# Editing an antibody against a head-tail joining protein

The binder covers a patch of strands and loops, edged by a little helix, on a head-tail joining protein from Alphaproteobacteria. This surface mixes hydrophobic side chains, acidic groups and exposed backbone. The binder is an antibody Fv, with its heavy and light chains each numbered sequentially.

Target: MSAFSRAVDAAFRNVDIASDAIYQVGGAGLQTNVRVILSSPDRVAQFSSGRFVVDSVGLEVRVADAPELAVDDMFIIGTDTYVVIGAPERDSQRLVWSAEVKLAV

Starting design: VH: EVQLQQSGPELVKPGASVKISCKASGYTFTDVNMNWVKQSHGKSLEWIGDINPLFSKTSYNQKFKARATLTVDKSSSTAYMELRSLTSEDSAVYYCVKPLQIGYQISGLDVWGTGTTVTVSS VL: DIVMTQSPASLAVSLGQRATISCRASKSLLIRGKNYLHWYQQKPGQPPKLLIYLASKLASGVPVRFSGSGSGTDFTLNIHPVEEEDVATYYCQHSLEYPQTFGSGTKLEIK

The two are predicted to dock like this:
């Protein structure tokens, strides 16, 4: 186990950095528990006559916990449900997924 | 070793309620959902529902949703299923079941509880 | 709900021979290369025991004479060679979506 792999695992165990989440493959599959890191993108987007806040956030999850992470997978964090809306990308070490998620209704 | 110890047999009258306990040991109780399964007459298996012990979030089979309530007590690693308005059709063995955890996947119903026989007699 | 159709309802097999049990799902159980279909063995007076998960993977401690195959909607459990301790009822079950459902079971007996 590499020093980088151990650092990644420590970050996902950290209660100040990572959160407990329920992961659901395709939104319809069985629910499992994973640790995720949410990042709150400061996004403000404009449309025709005004501006609105884009209701999307960044989410990280270890590849080992969701090896086949894809669009339409869901994460439930507290009472909020997030859906993966863009193709997830792995880091250079293939240890962490990064995905754009949106709060579902 | 993972063990799911259930409460003992219940003999009850129609219209009553029963609450079955399932004490888990040998794993971190909040890691996976606890499942409940009914087995009628030693044959038919029916999934009743599951509960996430960390968030207390439940999912129910629609057949049982009106009469079943799943709860947990995290401090004692114990799951409960209450079934109300019992009829003779509820006479069965009830199991709590821990799913198979392989990384992110729930891949089958791994560890079955000891089972609780409920007999509803008129 | 996904209907799981299991056949035969019972079969009798001589020791050392092959038992073949079939399970059909009313909807494909295949997502991202994995089949969410599982097999259970239940001996009289005992809880069910997980035998095969994800269609073909052996659960811990299960002898290699048990094997699972199939994909999508059609799945098979094979037991070869059949031994005396294999007298049991076998169930298939899916975990694709809620609610999870089971087949009606196949009772295996020794001739």
């Amino acid at each position: 186990m590499s020093a980088f792999s151990r650092a990644v695992d420590a970050a996902f165990r950290n209660v100040d950095i990572a959160s407990d989440a329920i992961y659901q493959v395709g939104g319809a599959g069985l629910q499992t528990n994973v640790r995720v890191i949410l990042s709150s993108p400061d996004r403000v987007a404009q449309f025709s006559s005004g501006r609105f806040v884009v209701d999307s956030v960044g989410l990280e999850v270890r590849v080992a916990d969701a090896p086949e992470l894809a669009v339409d997978d869901m994460f439930i964090i507290g009472t909020d449900t997030y859906v993966v809306i863009g193709a997830p990308e792995r880091d250079s070490q293939r240890l962490v997924w990064s995905a754009e998620v949106k709060l579902a209704v | 070793e993972v063990q799911l110890q259930q409460s003992g047999p219940e003999l009850v009258k129609p219209g009553a309620s029963v609450k079955i306990s399932c004490k888990a040991s040998g794993y971190t109780f909040t890691d996976v959902n606890m499942n409940w399964v009914k087995q009628s007459h030693g044959k038919s298996l029916e999934w009743i529902g599951d509960i996430n012990p960390l968030f207390s979030k439940t999912s129910y089979n629609q057949k049982f949703k009106a009469r079943a309530t799943l709860t947990v007590d995290k401090s004692s690693s114990t799951a409960y299923m209450e079934l109300r308005s019992l009829t003779s059709e509820d006479s069965a063995v009830y199991y709590c079941v821990k799913p198979l955890q392989i990384g992110y996947q729930i891949s089958g119903l791994d560890v079955w509880g000891t089972g609780t026989t409920v007999t509803v007699s008129s | 709900d996904i209907v799981m159709t299991q056949s035969p309802a019972s079969l009798a097999v001589s020791l050392g021979q092959r038992a073949t049990i079939s399970c059909r799902a009313s909807k494909s159980l295949l997502i991202r290369g994995k089949n969410y279909l599982h097999w259970y063995q239940q001996k009289p007076g005992q809880p069910p025991k997980l035998l095969i998960y994800l269609a073909s993977k052996l659960a811990s401690g299960v002898p290699v004479r048990f094997s699972g195959s199939g994909s999508g909607t059609d799945f098979t459990l094979n037991i070869h060679p059949v031994e005396e301790e294999d007298v049991a009822t076998y169930y298939c079950q899916h975990s694709l979506e809620y609610p999870q459902t089971f087949g009606s079971g196949t009772k295996l007996e020794i001739k």

Every structure and binding outcome here is computed, and none is measured. Each round edits the working design, meaning the best one so far.

## Round 1

Problem: What does heavy Ile106Leu/light Arg32Phe, in the binding loops CDR-H3 and CDR-L1, do?

Solution: Computed binding goes down sharply, and the model cannot place the antibody reliably. In the starting design, heavy Ile106 rests against target Leu30 and Thr32, while light Arg32 forms a salt bridge with target Asp73 and a hydrogen bond to the backbone of target Glu68. Phenylalanine can make neither bond, a plausible cause, though the leucine may contribute.

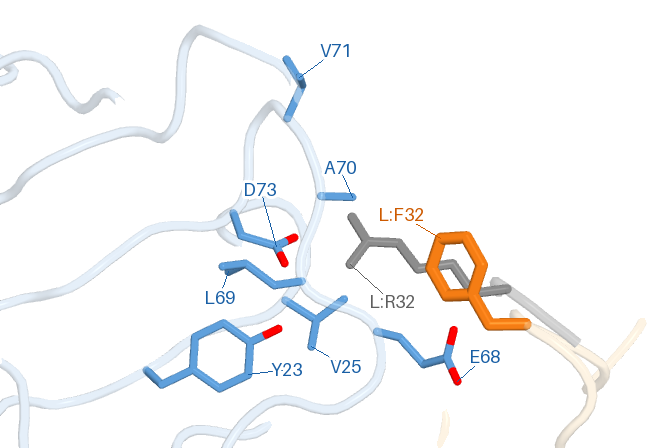
Light Arg32Phe near target Glu68 and Asp73, with the old side chain gray, the new one orange and target residues blue. The close-ups each come from a single predicted structure, whose polar contacts are dashed; only those that persist from model to model count as bonds in the text.

## Round 2

Problem: How does heavy Ile106Trp/light Arg32Lys fare at the same positions?

Solution: The variant is far less likely to bind, by the model, and has no dependable pose. Lysine keeps the charge that suits target Asp73 but lacks arginine's reach and branched bonding group. Tryptophan adds bulk beside target Leu30 and Thr32. Either could be responsible.

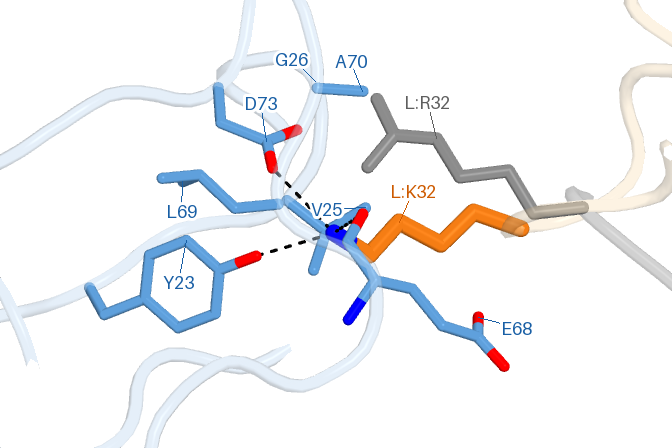
Light Arg32Lys beside target Tyr23, Glu68 and Asp73.

## Round 3

Problem: What follows from heavy Asn33Tyr/Tyr104Trp, in CDR-H1 and CDR-H3?

Solution: The pair is predicted to be very harmful, leaving the placement uncertain. Heavy Asn33 only grazes target Gln31, whereas heavy Tyr104 lies against target Tyr23, Asp65, Ala66 and Pro67. Both replacements are larger, so crowding is a reasonable guess.

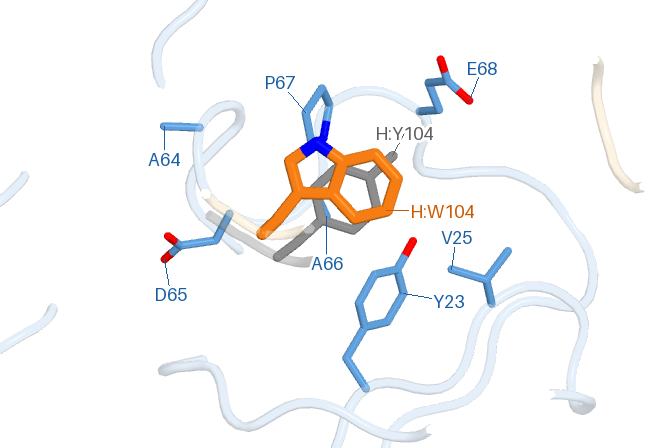
Heavy Tyr104Trp with target Tyr23, Asp65, Ala66 and Pro67.

## Round 4

Problem: What is the effect of heavy Asp31Phe/Gln105Ser, also in CDR-H1 and CDR-H3?

Solution: The predicted effect is strongly negative, with no trustworthy complex. Heavy Asp31 bonds to target Asn33 through its own backbone, which phenylalanine could in principle do too, and heavy Gln105 merely brushes target Thr32. These contacts do not explain the loss.

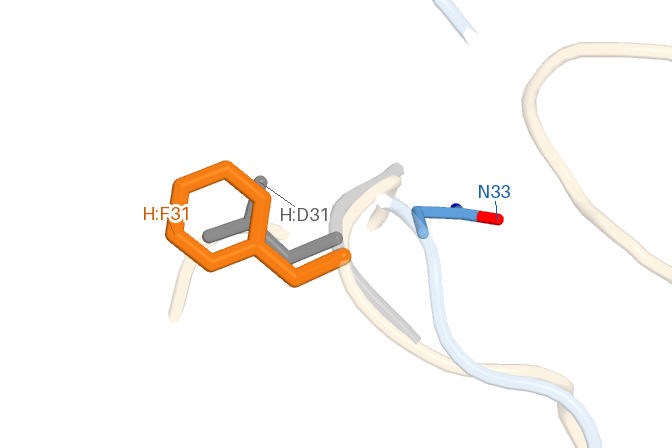
Heavy Asp31Phe next to target Asn33.

## Round 5

Problem: How does the design respond to heavy Lys57Tyr/Tyr104Gly, in CDR-H2 and CDR-H3?

Solution: It is predicted to bind more tightly, and this variant becomes the working design. Heavy Lys57 lies against target Ile76; the tyrosine instead meets target Ile22 and hydrogen-bonds to the backbone of target Gly78. Heavy Gly104 gives up the old ring's packing, keeps the bond to target Thr32 and adds a backbone-to-backbone bond with target Asp65.

Elsewhere, heavy Asp31 loses its bond to target Asn33, and heavy Asn52 leaves target Ile22. Glycine's small size and flexibility may let the loop approach the target's helix, but neither edit can be credited alone.

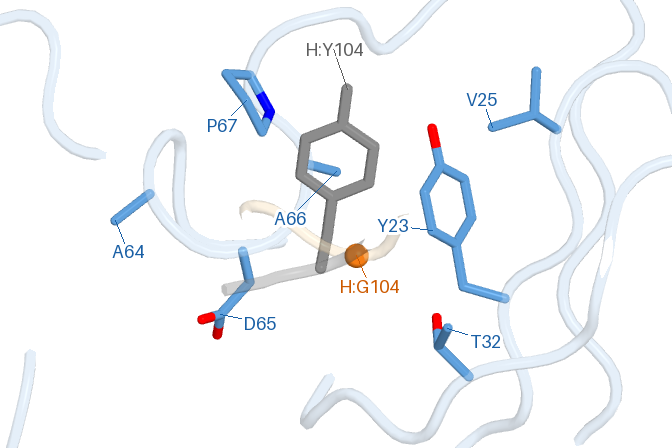
Heavy Tyr104Gly among target Tyr23, Thr32, Asp65 and Pro67.

## Round 6

Problem: What happens with heavy Pro99Leu/Gln105Glu, both in CDR-H3?

Solution: Computed binding falls steeply, and no reliable pose emerges. Heavy Pro99 has no lasting target contact, while heavy Gln105 now sits against target Val25. Glutamate may be unwelcome beside a hydrophobic residue on an already acidic surface, although replacing proline could also reshape the loop.

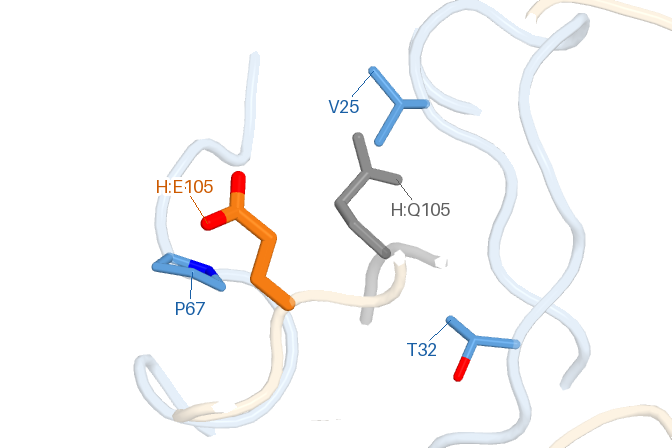
Heavy Gln105Glu with target Val25, Thr32 and Pro67.

## Round 7

Problem: What does light Ser95Gly/Tyr98His do in CDR-L3?

Solution: By the model, binding becomes much less likely and the pose uncertain. Light Ser95 skims target Leu30, while light Tyr98 presses against that leucine and hydrogen-bonds to the backbone of target Gln31. The shorter histidine may fill neither role, and glycine may loosen the loop.

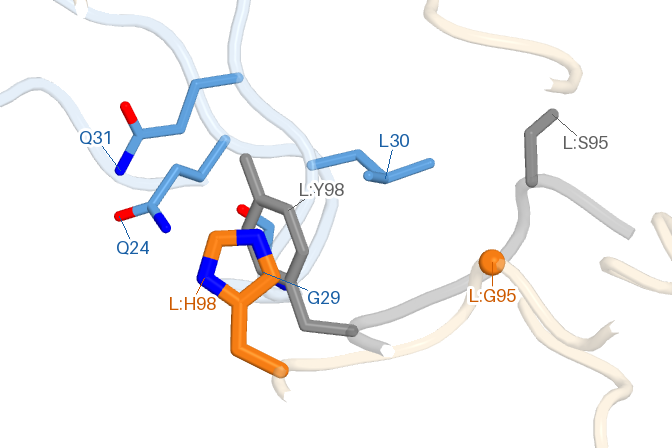
Light Ser95Gly/Tyr98His near target Leu30 and Gln31.

## Round 8

Problem: How does light Ile31His/Tyr98Gln, in CDR-L1 and CDR-L3, compare?

Solution: It is predicted to bind far more weakly, without a credible pose. Histidine brings polarity where light Ile31 faintly touches target Val25. Glutamine can hydrogen-bond but lacks the ring that light Tyr98 sets against target Leu30, so lost hydrophobic contact may matter.

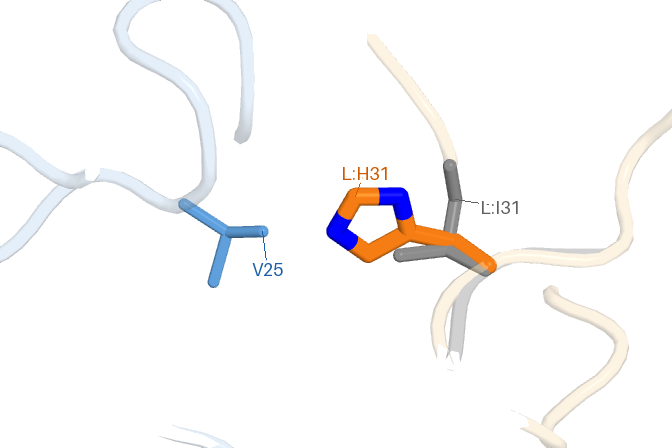
Light Ile31His near target Val25, with the variant laid onto the earlier design's pose.

## Round 9

Problem: What comes of heavy Ile106Tyr/light Ser95Ile, in CDR-H3 and CDR-L3?

Solution: The predicted effect is large and negative. Heavy Tyr106 still meets target Leu30 and Thr32, and light Ile95 makes fuller contact with Leu30 than serine does. However, light Tyr98 loses that leucine, and light Arg32 loses its packing and hydrogen bond with target Glu68. The added bulk seems to displace existing contacts.

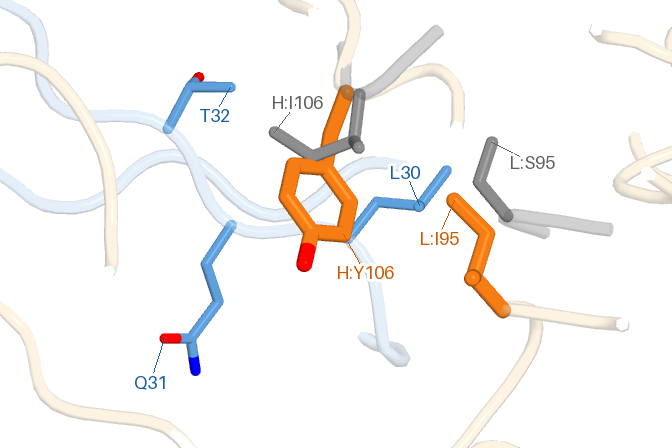
Heavy Ile106Tyr/light Ser95Ile around target Leu30, Gln31 and Thr32.

## Round 10

Problem: What is the result of heavy Asn33Val/light Leu96Val, in CDR-H1 and CDR-L3?

Solution: The pair is predicted to be harmless but no real help, so the working design stays. Heavy Val33 grazes target Gln31 just as asparagine does. Light Val96 retains faint contact with target Gly29 and Leu30 and also brushes Ala28. Such marginal positions apparently tolerate a compact replacement.

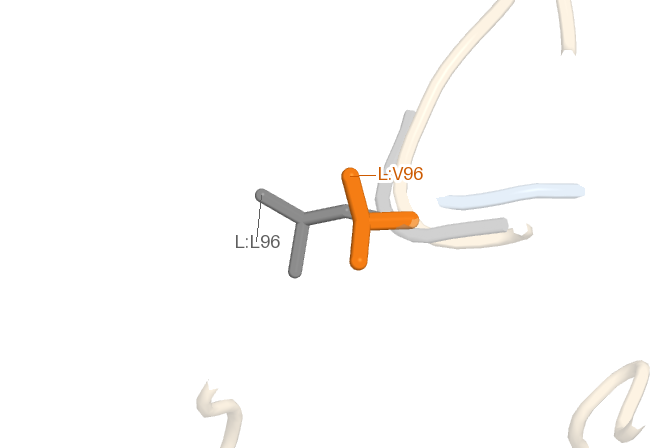
Light Leu96Val, with no target residue close enough to be drawn.

## Round 11

Problem: How does heavy Tyr57Leu/light Tyr98Phe, in CDR-H2 and CDR-L3, fare?

Solution: Computed binding goes down, and the antibody shifts. Heavy Leu57 lies against target Asp20, Asn33 and Val34 instead of Ile22, and light Phe98 against target Gln31 and Thr32 instead of Leu30. The tyrosines' bonds to the target backbone vanish, as do those from heavy Thr30 and Asn52 to target Asn33. Heavy Phe55 now reaches target Phe12, Arg13 and Arg35. One or both tyrosine hydroxyls may therefore help fix the pose.

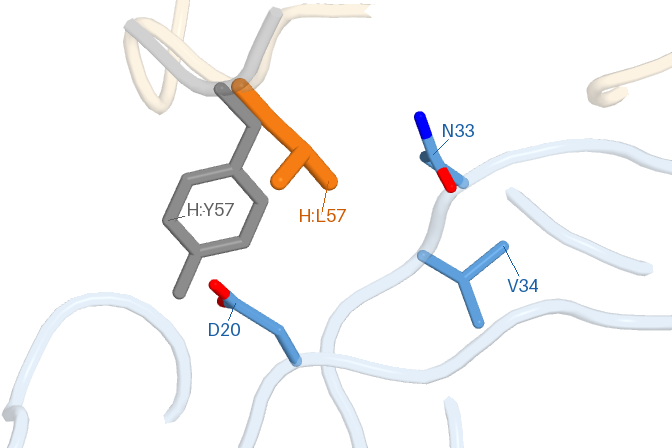
Heavy Tyr57Leu with target Asp20, Asn33 and Val34, the old binder laid onto the new pose.

## Round 12

Problem: What does heavy Leu54Lys/light Ser95Tyr do in those same loops?

Solution: It makes binding far less likely, by the model, which finds no convincing placement. Heavy Leu54 touches target Asp20, so lysine might have offered a salt bridge. Any such benefit could be outweighed by forcing tyrosine into light Ser95's space beside target Leu30, but the effects cannot be separated.

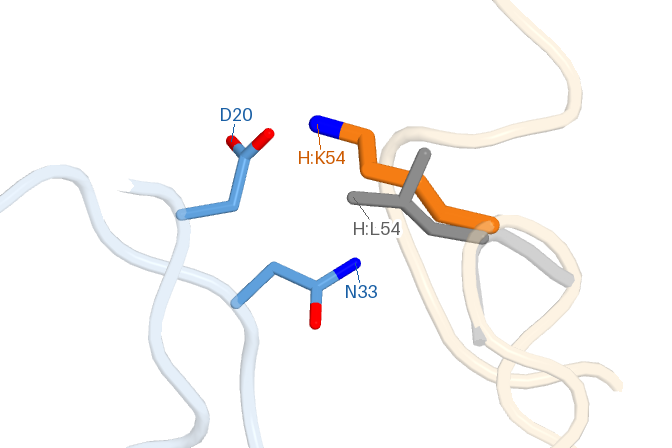
Heavy Leu54Lys near target Asp20 and Asn33, with the variant laid onto the earlier design's pose.

## Round 13

Problem: What follows from light Arg32Met/Gln100Leu, in CDR-L1 and CDR-L3?

Solution: Much weaker binding is predicted, and the pose is unresolved. Methionine is long but uncharged, and cannot reproduce light Arg32's bonds to target Asp73 and Glu68. That loss fits rounds 1 and 2, although light Leu100 may also disturb the contact glutamine makes with target Leu30.

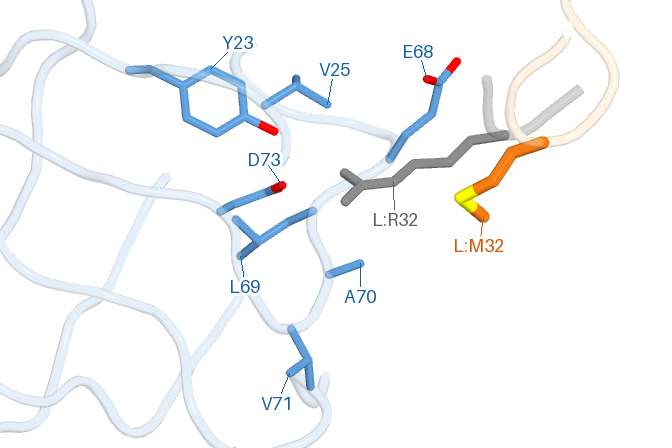
Light Arg32Met near target Glu68 and Asp73, with the variant laid onto the earlier design's pose.

## Round 14

Problem: How does heavy Gln105Met/Ile106Tyr, within CDR-H3, turn out?

Solution: These edits are predicted to be harmful. Methionine at heavy 105 trades target Val25 for Pro67. Heavy Tyr106 keeps target Leu30 and Thr32 and even adds a hydrogen bond to the backbone of target Gln31. The contacts offer no clear explanation, and an extra bond evidently guarantees nothing.

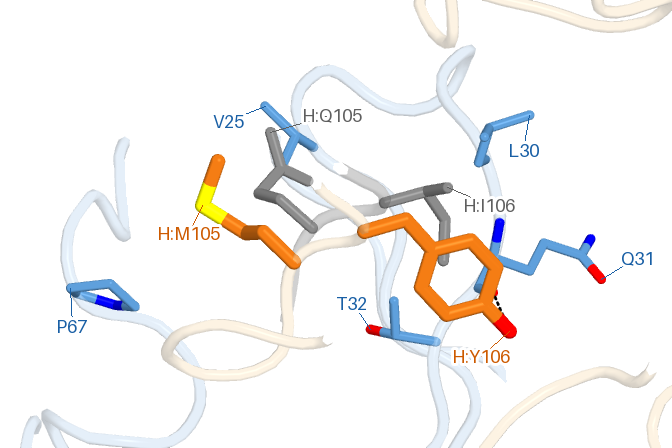
Heavy Gln105Met/Ile106Tyr with target Val25, Leu30, Gln31, Thr32 and Pro67.

## Round 15

Problem: What happens with light Lys34Tyr/Tyr98Ile, in CDR-L1 and CDR-L3?

Solution: Computed binding drops a long way, and the complex cannot be modelled with confidence. Tyrosine cannot replace light Lys34's salt bridge with target Glu68, and isoleucine lacks the hydroxyl that light Tyr98 offers the backbone of target Gln31. Either loss could account for the drop.

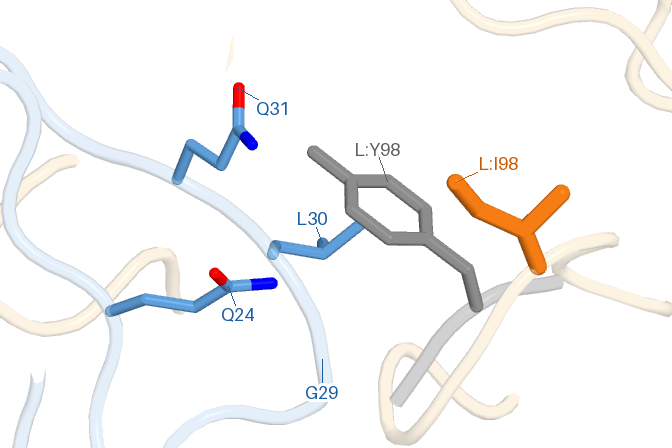
Light Tyr98Ile beside target Leu30 and Gln31.

## Round 16

Problem: What is the effect of heavy Leu54Ile/Phe55Leu, in CDR-H2?

Solution: Predicted binding is about unchanged, and the edits are not kept. Heavy Ile54 still meets target Asp20, while heavy Leu55 keeps target Ile22 but loses Asp20. Heavy Asn33 gains a bond to the backbone of target Gln31, and heavy Asn52 and Tyr57 pick up target Ile22 and Ile76 respectively, perhaps compensating.

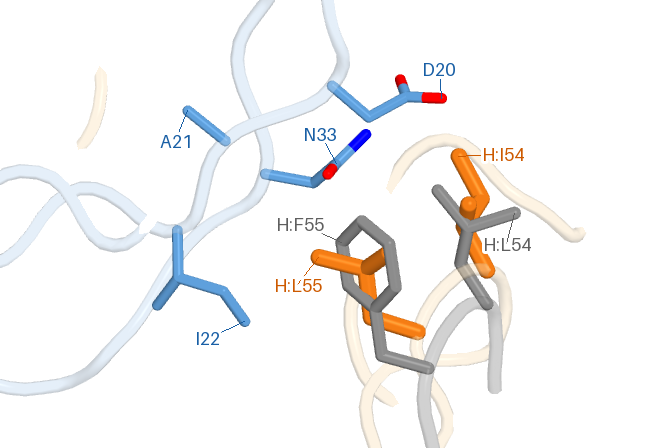
Heavy Leu54Ile/Phe55Leu near target Asp20, Ile22 and Asn33.

## Round 17

Problem: What comes of heavy Pro99Leu/Ile106Pro, in CDR-H3?

Solution: Computed binding goes up, and both edits enter the working design. Heavy Leu99 lightly touches target Gln31 and Thr32, where proline has no steady contact, and heavy Pro106 preserves the packing with target Leu30 and Thr32. Heavy Asp31 regains its bond to target Asn33, heavy Gln105 moves from target Val25 to Pro67, and light Ile31 settles against Val25.

Proline restricts the backbone, so relocating it may give the loop a better-fitting shape. Heavy Pro99Leu also appears in round 6 with the opposite outcome, suggesting that its partner edit matters.

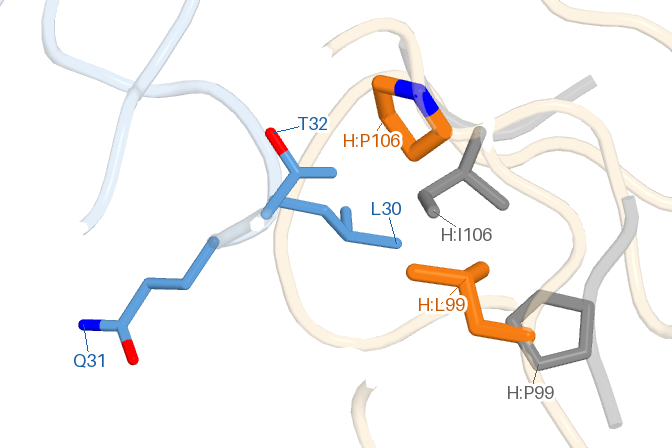
Heavy Pro99Leu/Ile106Pro with target Leu30, Gln31 and Thr32.

## What this target wants

The best design overall carries heavy Lys57Tyr/Pro99Leu/Tyr104Gly/Ile106Pro and an unchanged light chain. By the model it is far more likely to bind than the starting design, with moderate confidence in its interface.

Final design: VH: EVQLQQSGPELVKPGASVKISCKASGYTFTDVNMNWVKQSHGKSLEWIGDINPLFSYTSYNQKFKARATLTVDKSSSTAYMELRSLTSEDSAVYYCVKLLQIGGQPSGLDVWGTGTTVTVSS VL: DIVMTQSPASLAVSLGQRATISCRASKSLLIRGKNYLHWYQQKPGQPPKLLIYLASKLASGVPVRFSGSGSGTDFTLNIHPVEEEDVATYYCQHSLEYPQTFGSGTKLEIK

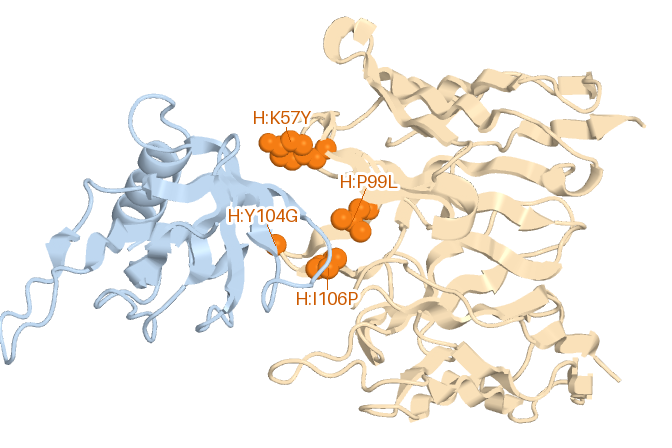
The whole final complex, with the target pale blue, the binder pale orange and side chains that differ from the start as orange spheres.

Because the edits come in pairs, preferences at single positions are inferences. On the light chain, the predictions favor Arg32 and Lys34 facing the acidic patch of target Glu68 and Asp73. They also favor Tyr98, whose ring covers target Leu30 while its hydroxyl reaches the backbone of target Gln31.

On the heavy chain, Thr30, Asp31, Asn52 and Gln101 hydrogen-bond with target Asn33. The predictions accept varied hydrophobic side chains at heavy 54 and 55, and favor heavy Tyr57 spanning target Ile22 and Gly78. In CDR-H3 they favor Gly104 for backbone bonding to target Asp65 and, together with Leu99, a compact Pro106 against target Leu30 and Thr32.

The predictions argue against large aromatics at heavy 106, bulky residues or glycine at light 95, and replacing light Arg32 or Tyr98, even with close chemical relatives.